A phenylalanine on a short helix near the target's N-terminus offers its aromatic ring to the binder, alongside a largely hydrophobic strand whose backbone is open for pairing. The target is a CoA-binding protein from Xanthomonas, possibly a single domain of it, and the design is a 66-residue minibinder.

Target sequence: MSTYHLQQVFRPSTVAVVGGSPRERSAGRAVVRNLRAAGFPGRIGWVSPRYSEIDGVRTVARLTDLPWVPDLVVITAPARIVPRIVSIAARRGVAAAIILTAGLGSGPGSPAARMESAARAKGMRIFTLLYFHAMTPELQLI

Starting binder sequence: MKDYFVFINRQSGGVFAFEVDPDADPDDPPAAILIPATDSDPELDRYLQRHRRQLYRLLRRLLGRR

In the starting design, the binder's first strand and flanking loops hydrogen-bond to the target backbone from Ile126 to Ala134. The binder's helix sets Tyr47, Leu48, Leu55 and Leu58 against that phenylalanine, target Phe10, and continues toward target Leu35, Val74 and Leu129. All structures and outcomes here are computed, and none rests on a binding measurement. Each trial mutates the best design so far, called the parent, and is compared with it.

## Trial 1: positions 10 and 33

Arg10Leu with Ile33Leu is expected to make little difference. Binder Leu10 keeps the backbone hydrogen bond to target Ile126 but gives up arginine's salt bridge to target Glu116, while binder Leu33 newly reaches target Leu141. Added nonpolar contact may offset the lost charge pair. The parent stays.

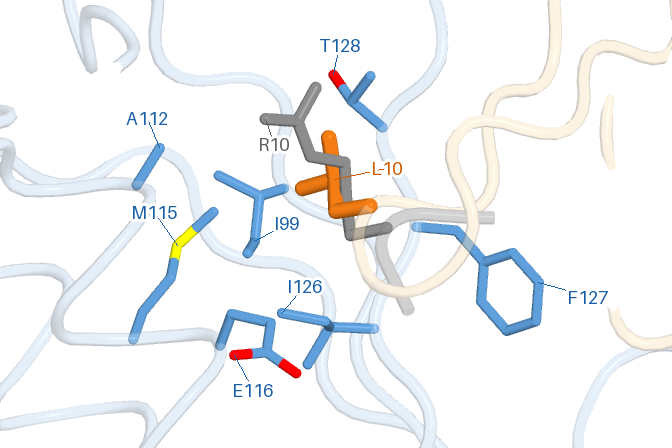
Arg10Leu, with the old side chain gray, the new one orange, and target residues including Glu116 and Ile126 blue. Here and below, any dashes link polar atoms that lie close in one sampled model; the text follows the consensus of the predictions, so the two can differ.

## Trial 2: along the helix

His51Tyr, Gln54Phe, Leu55Phe and Leu63Phe give a large predicted loss. Binder Phe63 retains target Leu129 but trades Tyr131 for Val31 and Leu100. Binder Phe54 meets target Arg11, Phe55 stays on target Phe10, and Tyr51 finds no lasting partner. The rings may fit less well, although the contacts do not clearly explain so large an effect.

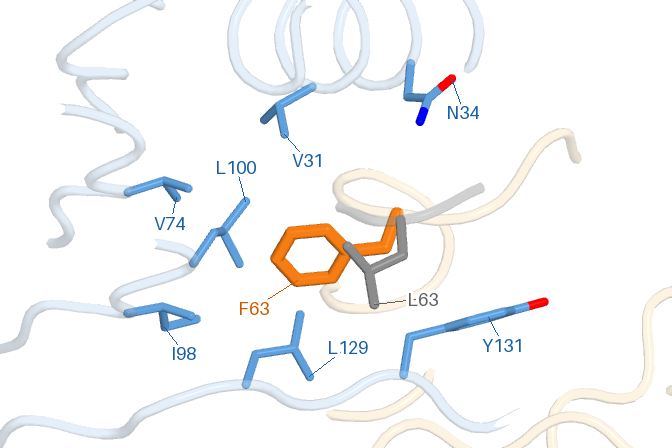
Leu63Phe among target Val31, Leu100, Leu129 and Tyr131.

## Trial 3: positions 41 and 62

Asp41Asn and Leu62Arg are expected to hurt severely, and the binder can no longer be placed reliably. In the parent, Asp41 only grazes target Arg125, whereas Leu62 rests against target Leu35 and Val74. Putting a charge into that hydrophobic patch seems the likelier cause.

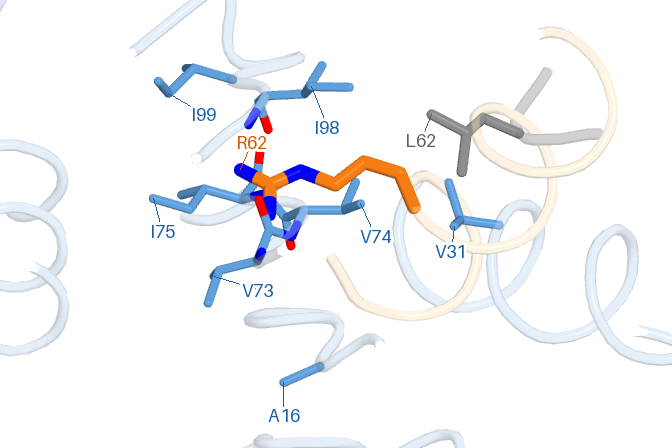
Leu62Arg, overlaid on the parent's pose, near target Val31, Val74 and Ile98.

## Trial 4: strand and helix ends

Combining Asn9Gly, Glu43Pro, Leu62Tyr and Leu63Gln brings a large predicted loss, with no dependable binding mode. Glycine removes the side chain that lay against target Phe127. Tyrosine and glutamine bring polar groups to where the binder's leucines covered target Leu35, Val74 and Leu129, plausibly spoiling the fit.

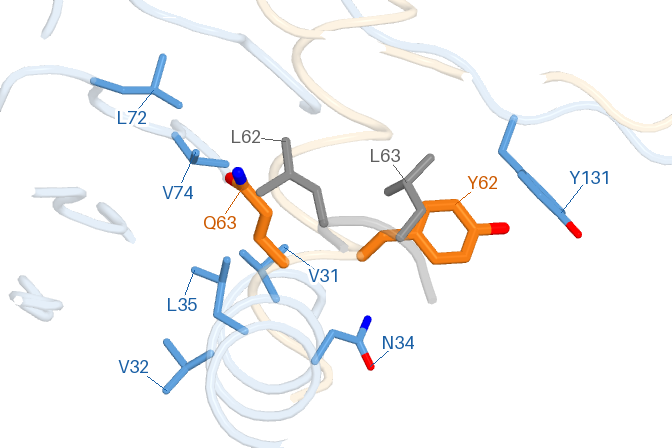
Leu62Tyr and Leu63Gln, overlaid on the parent's pose, with target Leu35, Val74 and Tyr131.

## Trial 5: positions 10, 33, 48 and 54

Arg10Leu, Ile33Leu, Leu48Val and Gln54Ala yield a predicted gain, and all pass into the new parent. The new leucines behave as in trial 1. Binder Val48 still touches target Phe10, Ala54 settles against target Arg11, and Gln11 adds a hydrogen bond to the backbone of target Ile126. Because the first two mutations were neutral by themselves, one or both of the smaller helix side chains probably tip the balance.

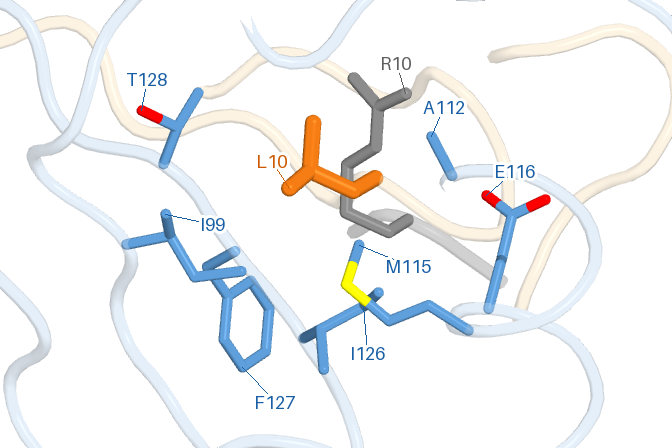
Arg10Leu beside target Glu116, Ile126, Phe127 and Thr128.

## Trial 6: positions 7, 11, 51 and 62

Phe7Gln, Gln11Arg, His51Asn and Leu62Ile are expected to hurt greatly. Binder residue 7 loses its aromatic packing with target Ile98 and Phe127, and residue 62 exchanges target Leu35 for Val31. The binder shifts, and its N-terminus lets go of target His133 to Met135. A new salt bridge from binder Arg11 to target Glu116 and a hydrogen bond from binder Asn51 to target Arg11 evidently do not compensate.

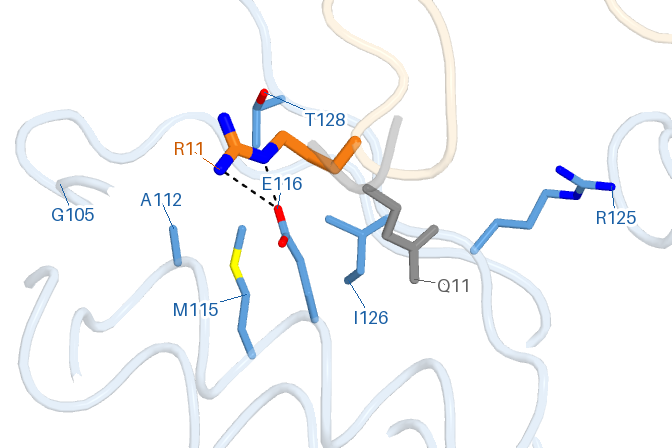
Gln11Arg with target Glu116, Ile126 and Thr128.

## Trial 7: helix and tail

With Glu43Asp, Val48Lys, Ala54Met and Arg65Met, the predicted loss is large and the binder's placement uncertain. Lysine puts a charge where valine met target Phe10, a plausible mismatch. Methionine also cannot reproduce the side-chain hydrogen bonding of binder Arg65, which engaged target Tyr131, so the cause may be shared.

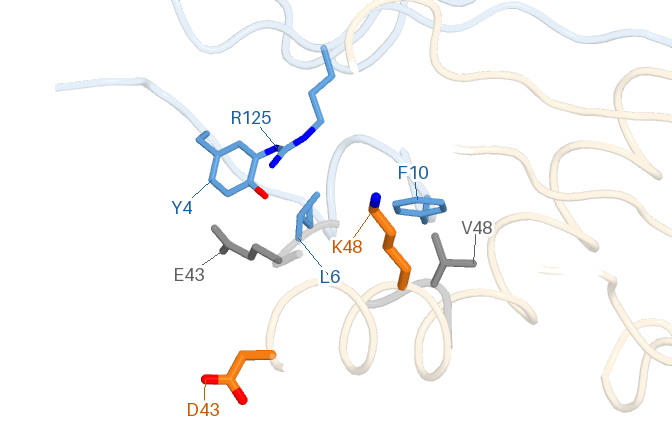
Glu43Asp and Val48Lys, overlaid on the parent's pose, near target Leu6, Phe10 and Arg125.

## Trial 8: positions 6, 12, 41 and 55

Val6Asn, Ser12Glu, Asp41Tyr and Leu55Lys produce a large predicted loss, leaving no well-defined complex. In the parent, Val6 lies against target Phe132, Leu55 lies against target Phe10, and Asp41 pairs with target Arg125. The variant offers polar groups to both rings and removes the acid, any of which could be responsible.

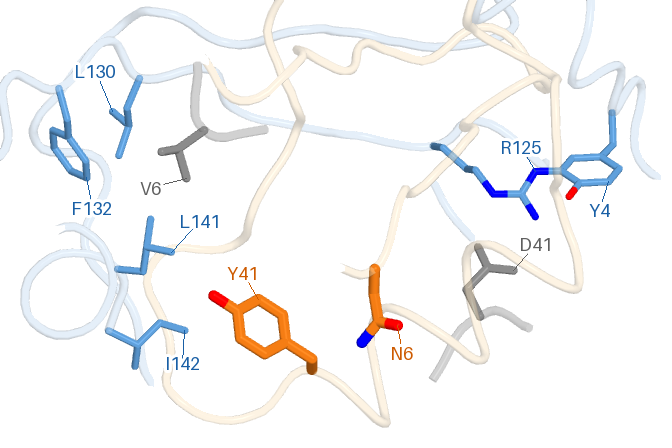
Val6Asn and Asp41Tyr, overlaid on the parent's pose, with target Arg125, Leu130 and Phe132.

## Trial 9: adjacent loop positions

Ala31Pro and Ala32Pro are expected to help, and both are carried forward. Neither position holds a lasting contact with the target before or after, although binder Glu43 gains a hydrogen bond to the backbone of target Thr3. Proline restricts backbone motion, so the benefit may come indirectly from a stiffer loop.

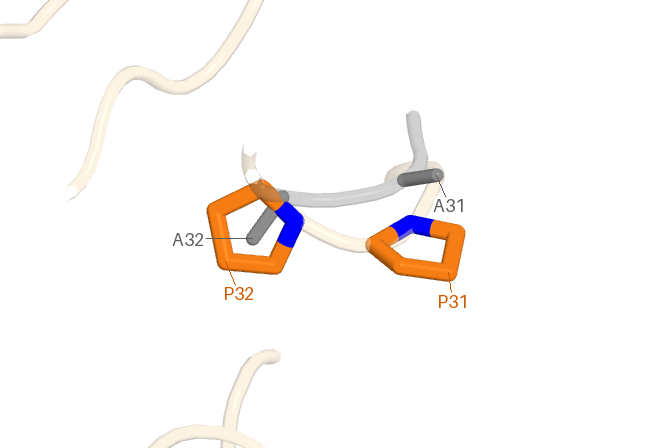
Ala31Pro and Ala32Pro, with no target residue close enough to draw.

## Trial 10: positions 20 and 55

The pair Val20Ala and Leu55Phe gives a large predicted loss. Binder residue 20 still only brushes target Tyr131, and residue 55 remains on target Phe10, but binder Leu62 loses target Val74. The bulkier ring may displace the helix, or alanine may weaken the binder's own packing. Leu55Phe was also part of the loss in trial 2.

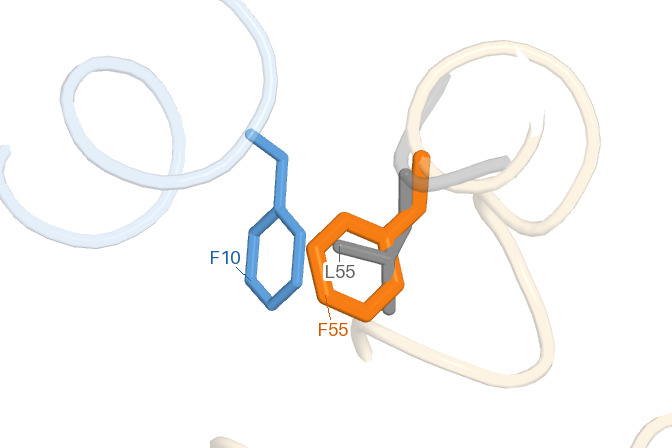
Leu55Phe next to target Phe10.

## Trial 11: positions 6, 41, 55 and 64

Val6Glu, Asp41Glu, Leu55Trp and Gly64His are expected to hurt badly, and no reliable arrangement emerges. A charge replaces the valine that met target Phe132, and a much larger side chain replaces the leucine on target Phe10. Both look more disruptive than lengthening the acid paired with target Arg125, but the effects are not separated.

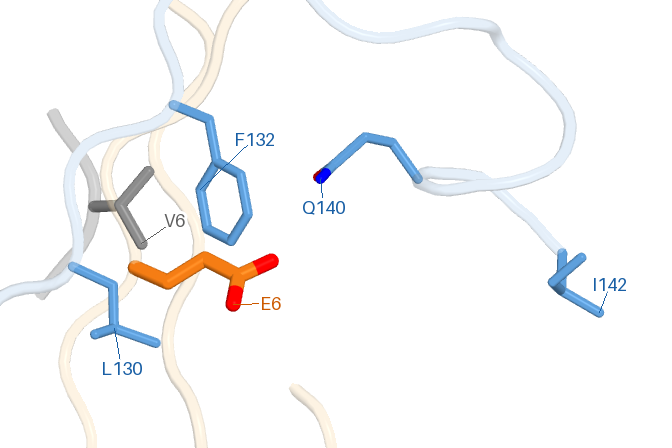
Val6Glu near target Leu130, Phe132 and Ile142.

## Trial 12: positions 1, 4, 11 and 51

Met1Ile, Tyr4Phe, Gln11Phe and His51Glu lead to a large predicted loss, with the binding mode unresolved. Binder Gln11 hydrogen-bonded to the backbone of target Met124 and Ile126, which a phenylalanine side chain cannot do. The parent's contacts from Met1 to target His133 and from His51 to target Arg11 may also be disturbed.

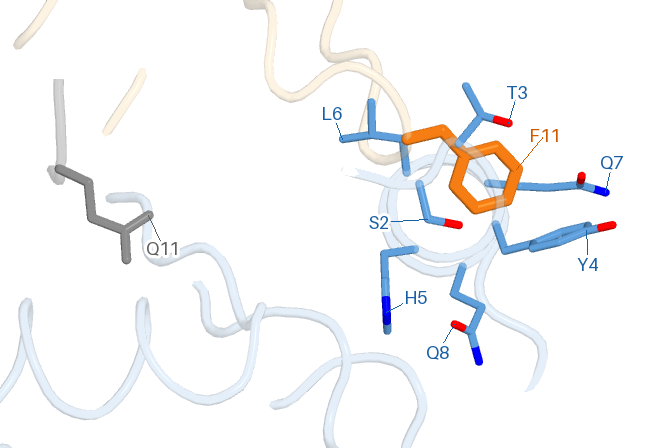
Gln11Phe, overlaid on the parent's pose, with target Ser2 through Gln8.

## Trial 13: positions 17, 54, 63 and 65

For Ala17Asp, Ala54Ser, Leu63Ala and Arg65Pro, the result is a large predicted loss. Binder Ala63 reaches target Leu129 but no longer Tyr131, and binder Leu62 loses its backbone hydrogen bond to target Asn34. Binder Ser54 and Pro65 keep their predecessors' partners, and Asp17 has none on the target. A loosened helix end is one reasonable reading.

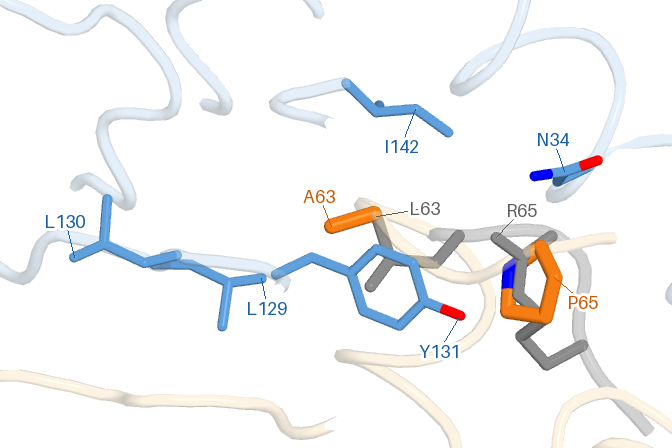
Leu63Ala and Arg65Pro with target Asn34, Leu129 and Tyr131.

## Trial 14: positions 8, 43, 54 and 63

Together, Ile8Val, Glu43Leu, Ala54Phe and Leu63Phe are expected to hurt sharply, and the binder finds no convincing position. Leucine cannot keep the salt bridge that binder Glu43 now makes with target Arg125. Phenylalanines at binder positions 54 and 63 also appeared in trial 2, hinting that the helix accommodates this bulk poorly.

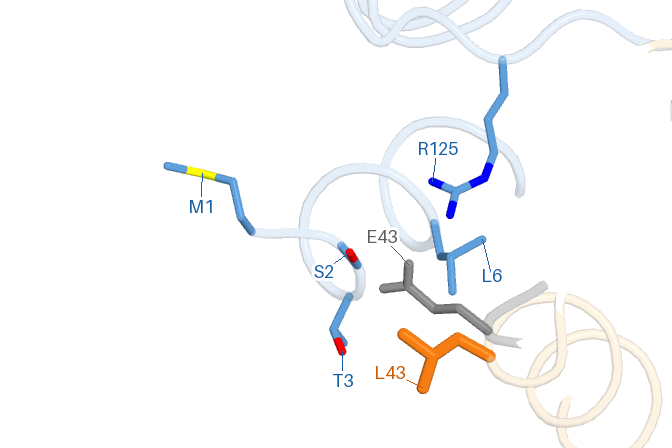
Glu43Leu near target Ser2, Thr3, Leu6 and Arg125.

## Trial 15: loops and position 51

Lys2Arg, Ala37Gly, Thr38Pro and His51Asn bring a predicted gain and define the new parent. Binder Arg2 preserves the backbone pairing with target Ala134. Binder Asn51 keeps histidine's hydrogen bond to target Arg11 and also touches target Phe10, while binder Tyr47 gains a hydrogen bond to the backbone of target Gln7. Binder Gly37 and Pro38 make no persistent target contact and may act through loop shape. No single mutation can be credited, and His51Asn also featured in the loss of trial 6.

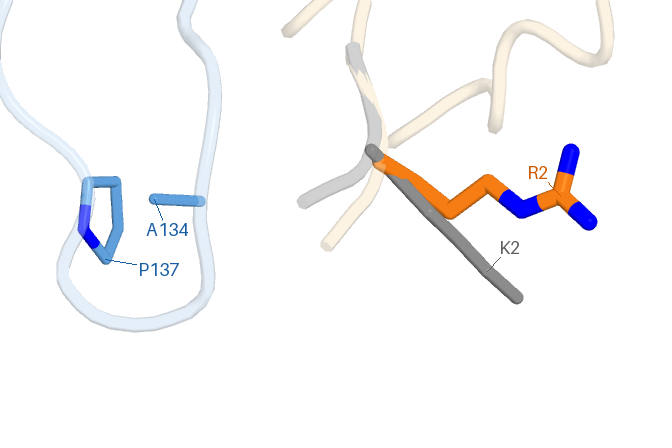
Lys2Arg beside target Ala134 and Pro137.

## Trial 16: positions 2 and 62

Arg2Lys plus Leu62Ala causes a large predicted loss, with no trustworthy placement of the binder. Lysine merely restores a residue that earlier parents carried, so suspicion falls on Leu62Ala. A methyl group is probably too short to fill leucine's place against target Leu35 and Val74.

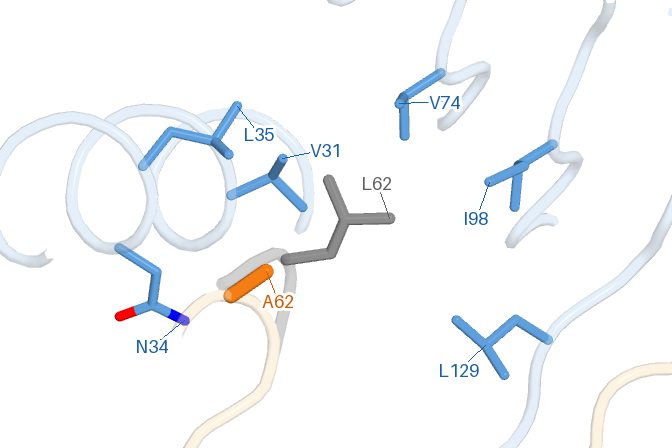
Leu62Ala among target Val31, Asn34, Leu35 and Val74.

## Trial 17: positions 8 and 63

Ile8Trp and Leu63Val are expected to hurt, though less than the other rejected sets that lost ground. Binder Trp8 keeps the backbone hydrogen bond to target Thr128 but loses isoleucine's packing there, and binder Tyr47 loses its bond to target Gln7. Binder Val63 still covers target Leu129 and Tyr131, which may limit the damage.

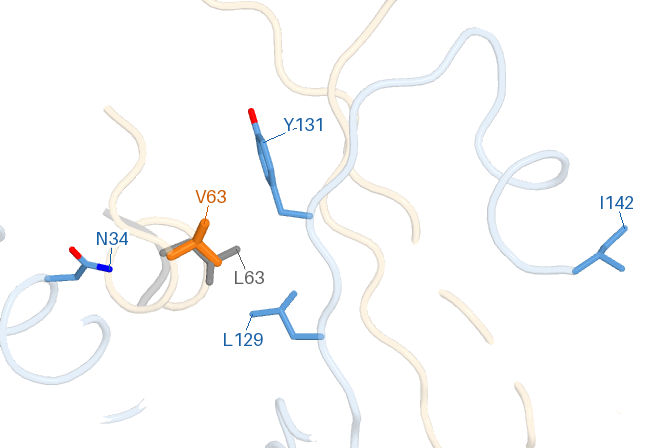
Leu63Val with target Asn34, Leu129 and Tyr131.

## The resulting design

The best design is that of trial 15, a large predicted gain over the start with a confidently modelled interface. It carries Lys2Arg, Arg10Leu, Ala31Pro, Ala32Pro, Ile33Leu, Ala37Gly, Thr38Pro, Leu48Val, His51Asn and Gln54Ala.

Final binder sequence: MRDYFVFINLQSGGVFAFEVDPDADPDDPPPPLLIPGPDSDPELDRYVQRNRRALYRLLRRLLGRR

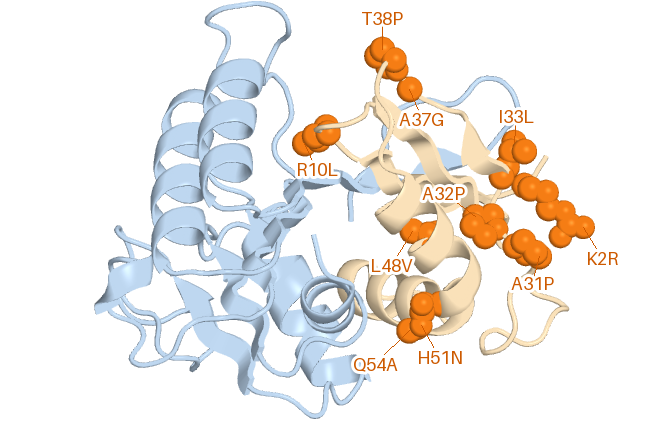
The whole final complex, with the target pale blue, the binder pale orange, and side chains that differ from the start as orange spheres.

The predictions favor a binder strand that pairs with the target backbone between Ile126 and Ala134 and covers it with nonpolar side chains: Phe5 on target Leu129 and Tyr131, Val6 on target Phe132, Phe7 on target Ile98 and Phe127, and Ile8 on target Thr128. Binder position 10 bonds through its backbone and accepts arginine or leucine, while Gln11 supplies a side-chain hydrogen bond to the target backbone.

On the helix, they favor Tyr47, Val48, Asn51 and Leu55 around target Phe10, a small Ala54 beside target Arg11, and the acids Asp41 and Glu43 at the helix's start, facing target Arg125. Leucine is preferred at binder position 62, against target Leu35 and Val74, and at 63, against target Leu129 and Tyr131. Prolines in loops away from the interface accompany predicted gains.

Because mutations always came in groups, single-position preferences remain inferences. With that caution, the predictions favor avoiding polar or charged residues at binder positions 6, 7 and 48, aromatic bulk at 8 and 54, replacement of Gln11, Asp41 or Glu43, and departures from leucine at 55, 62 and 63.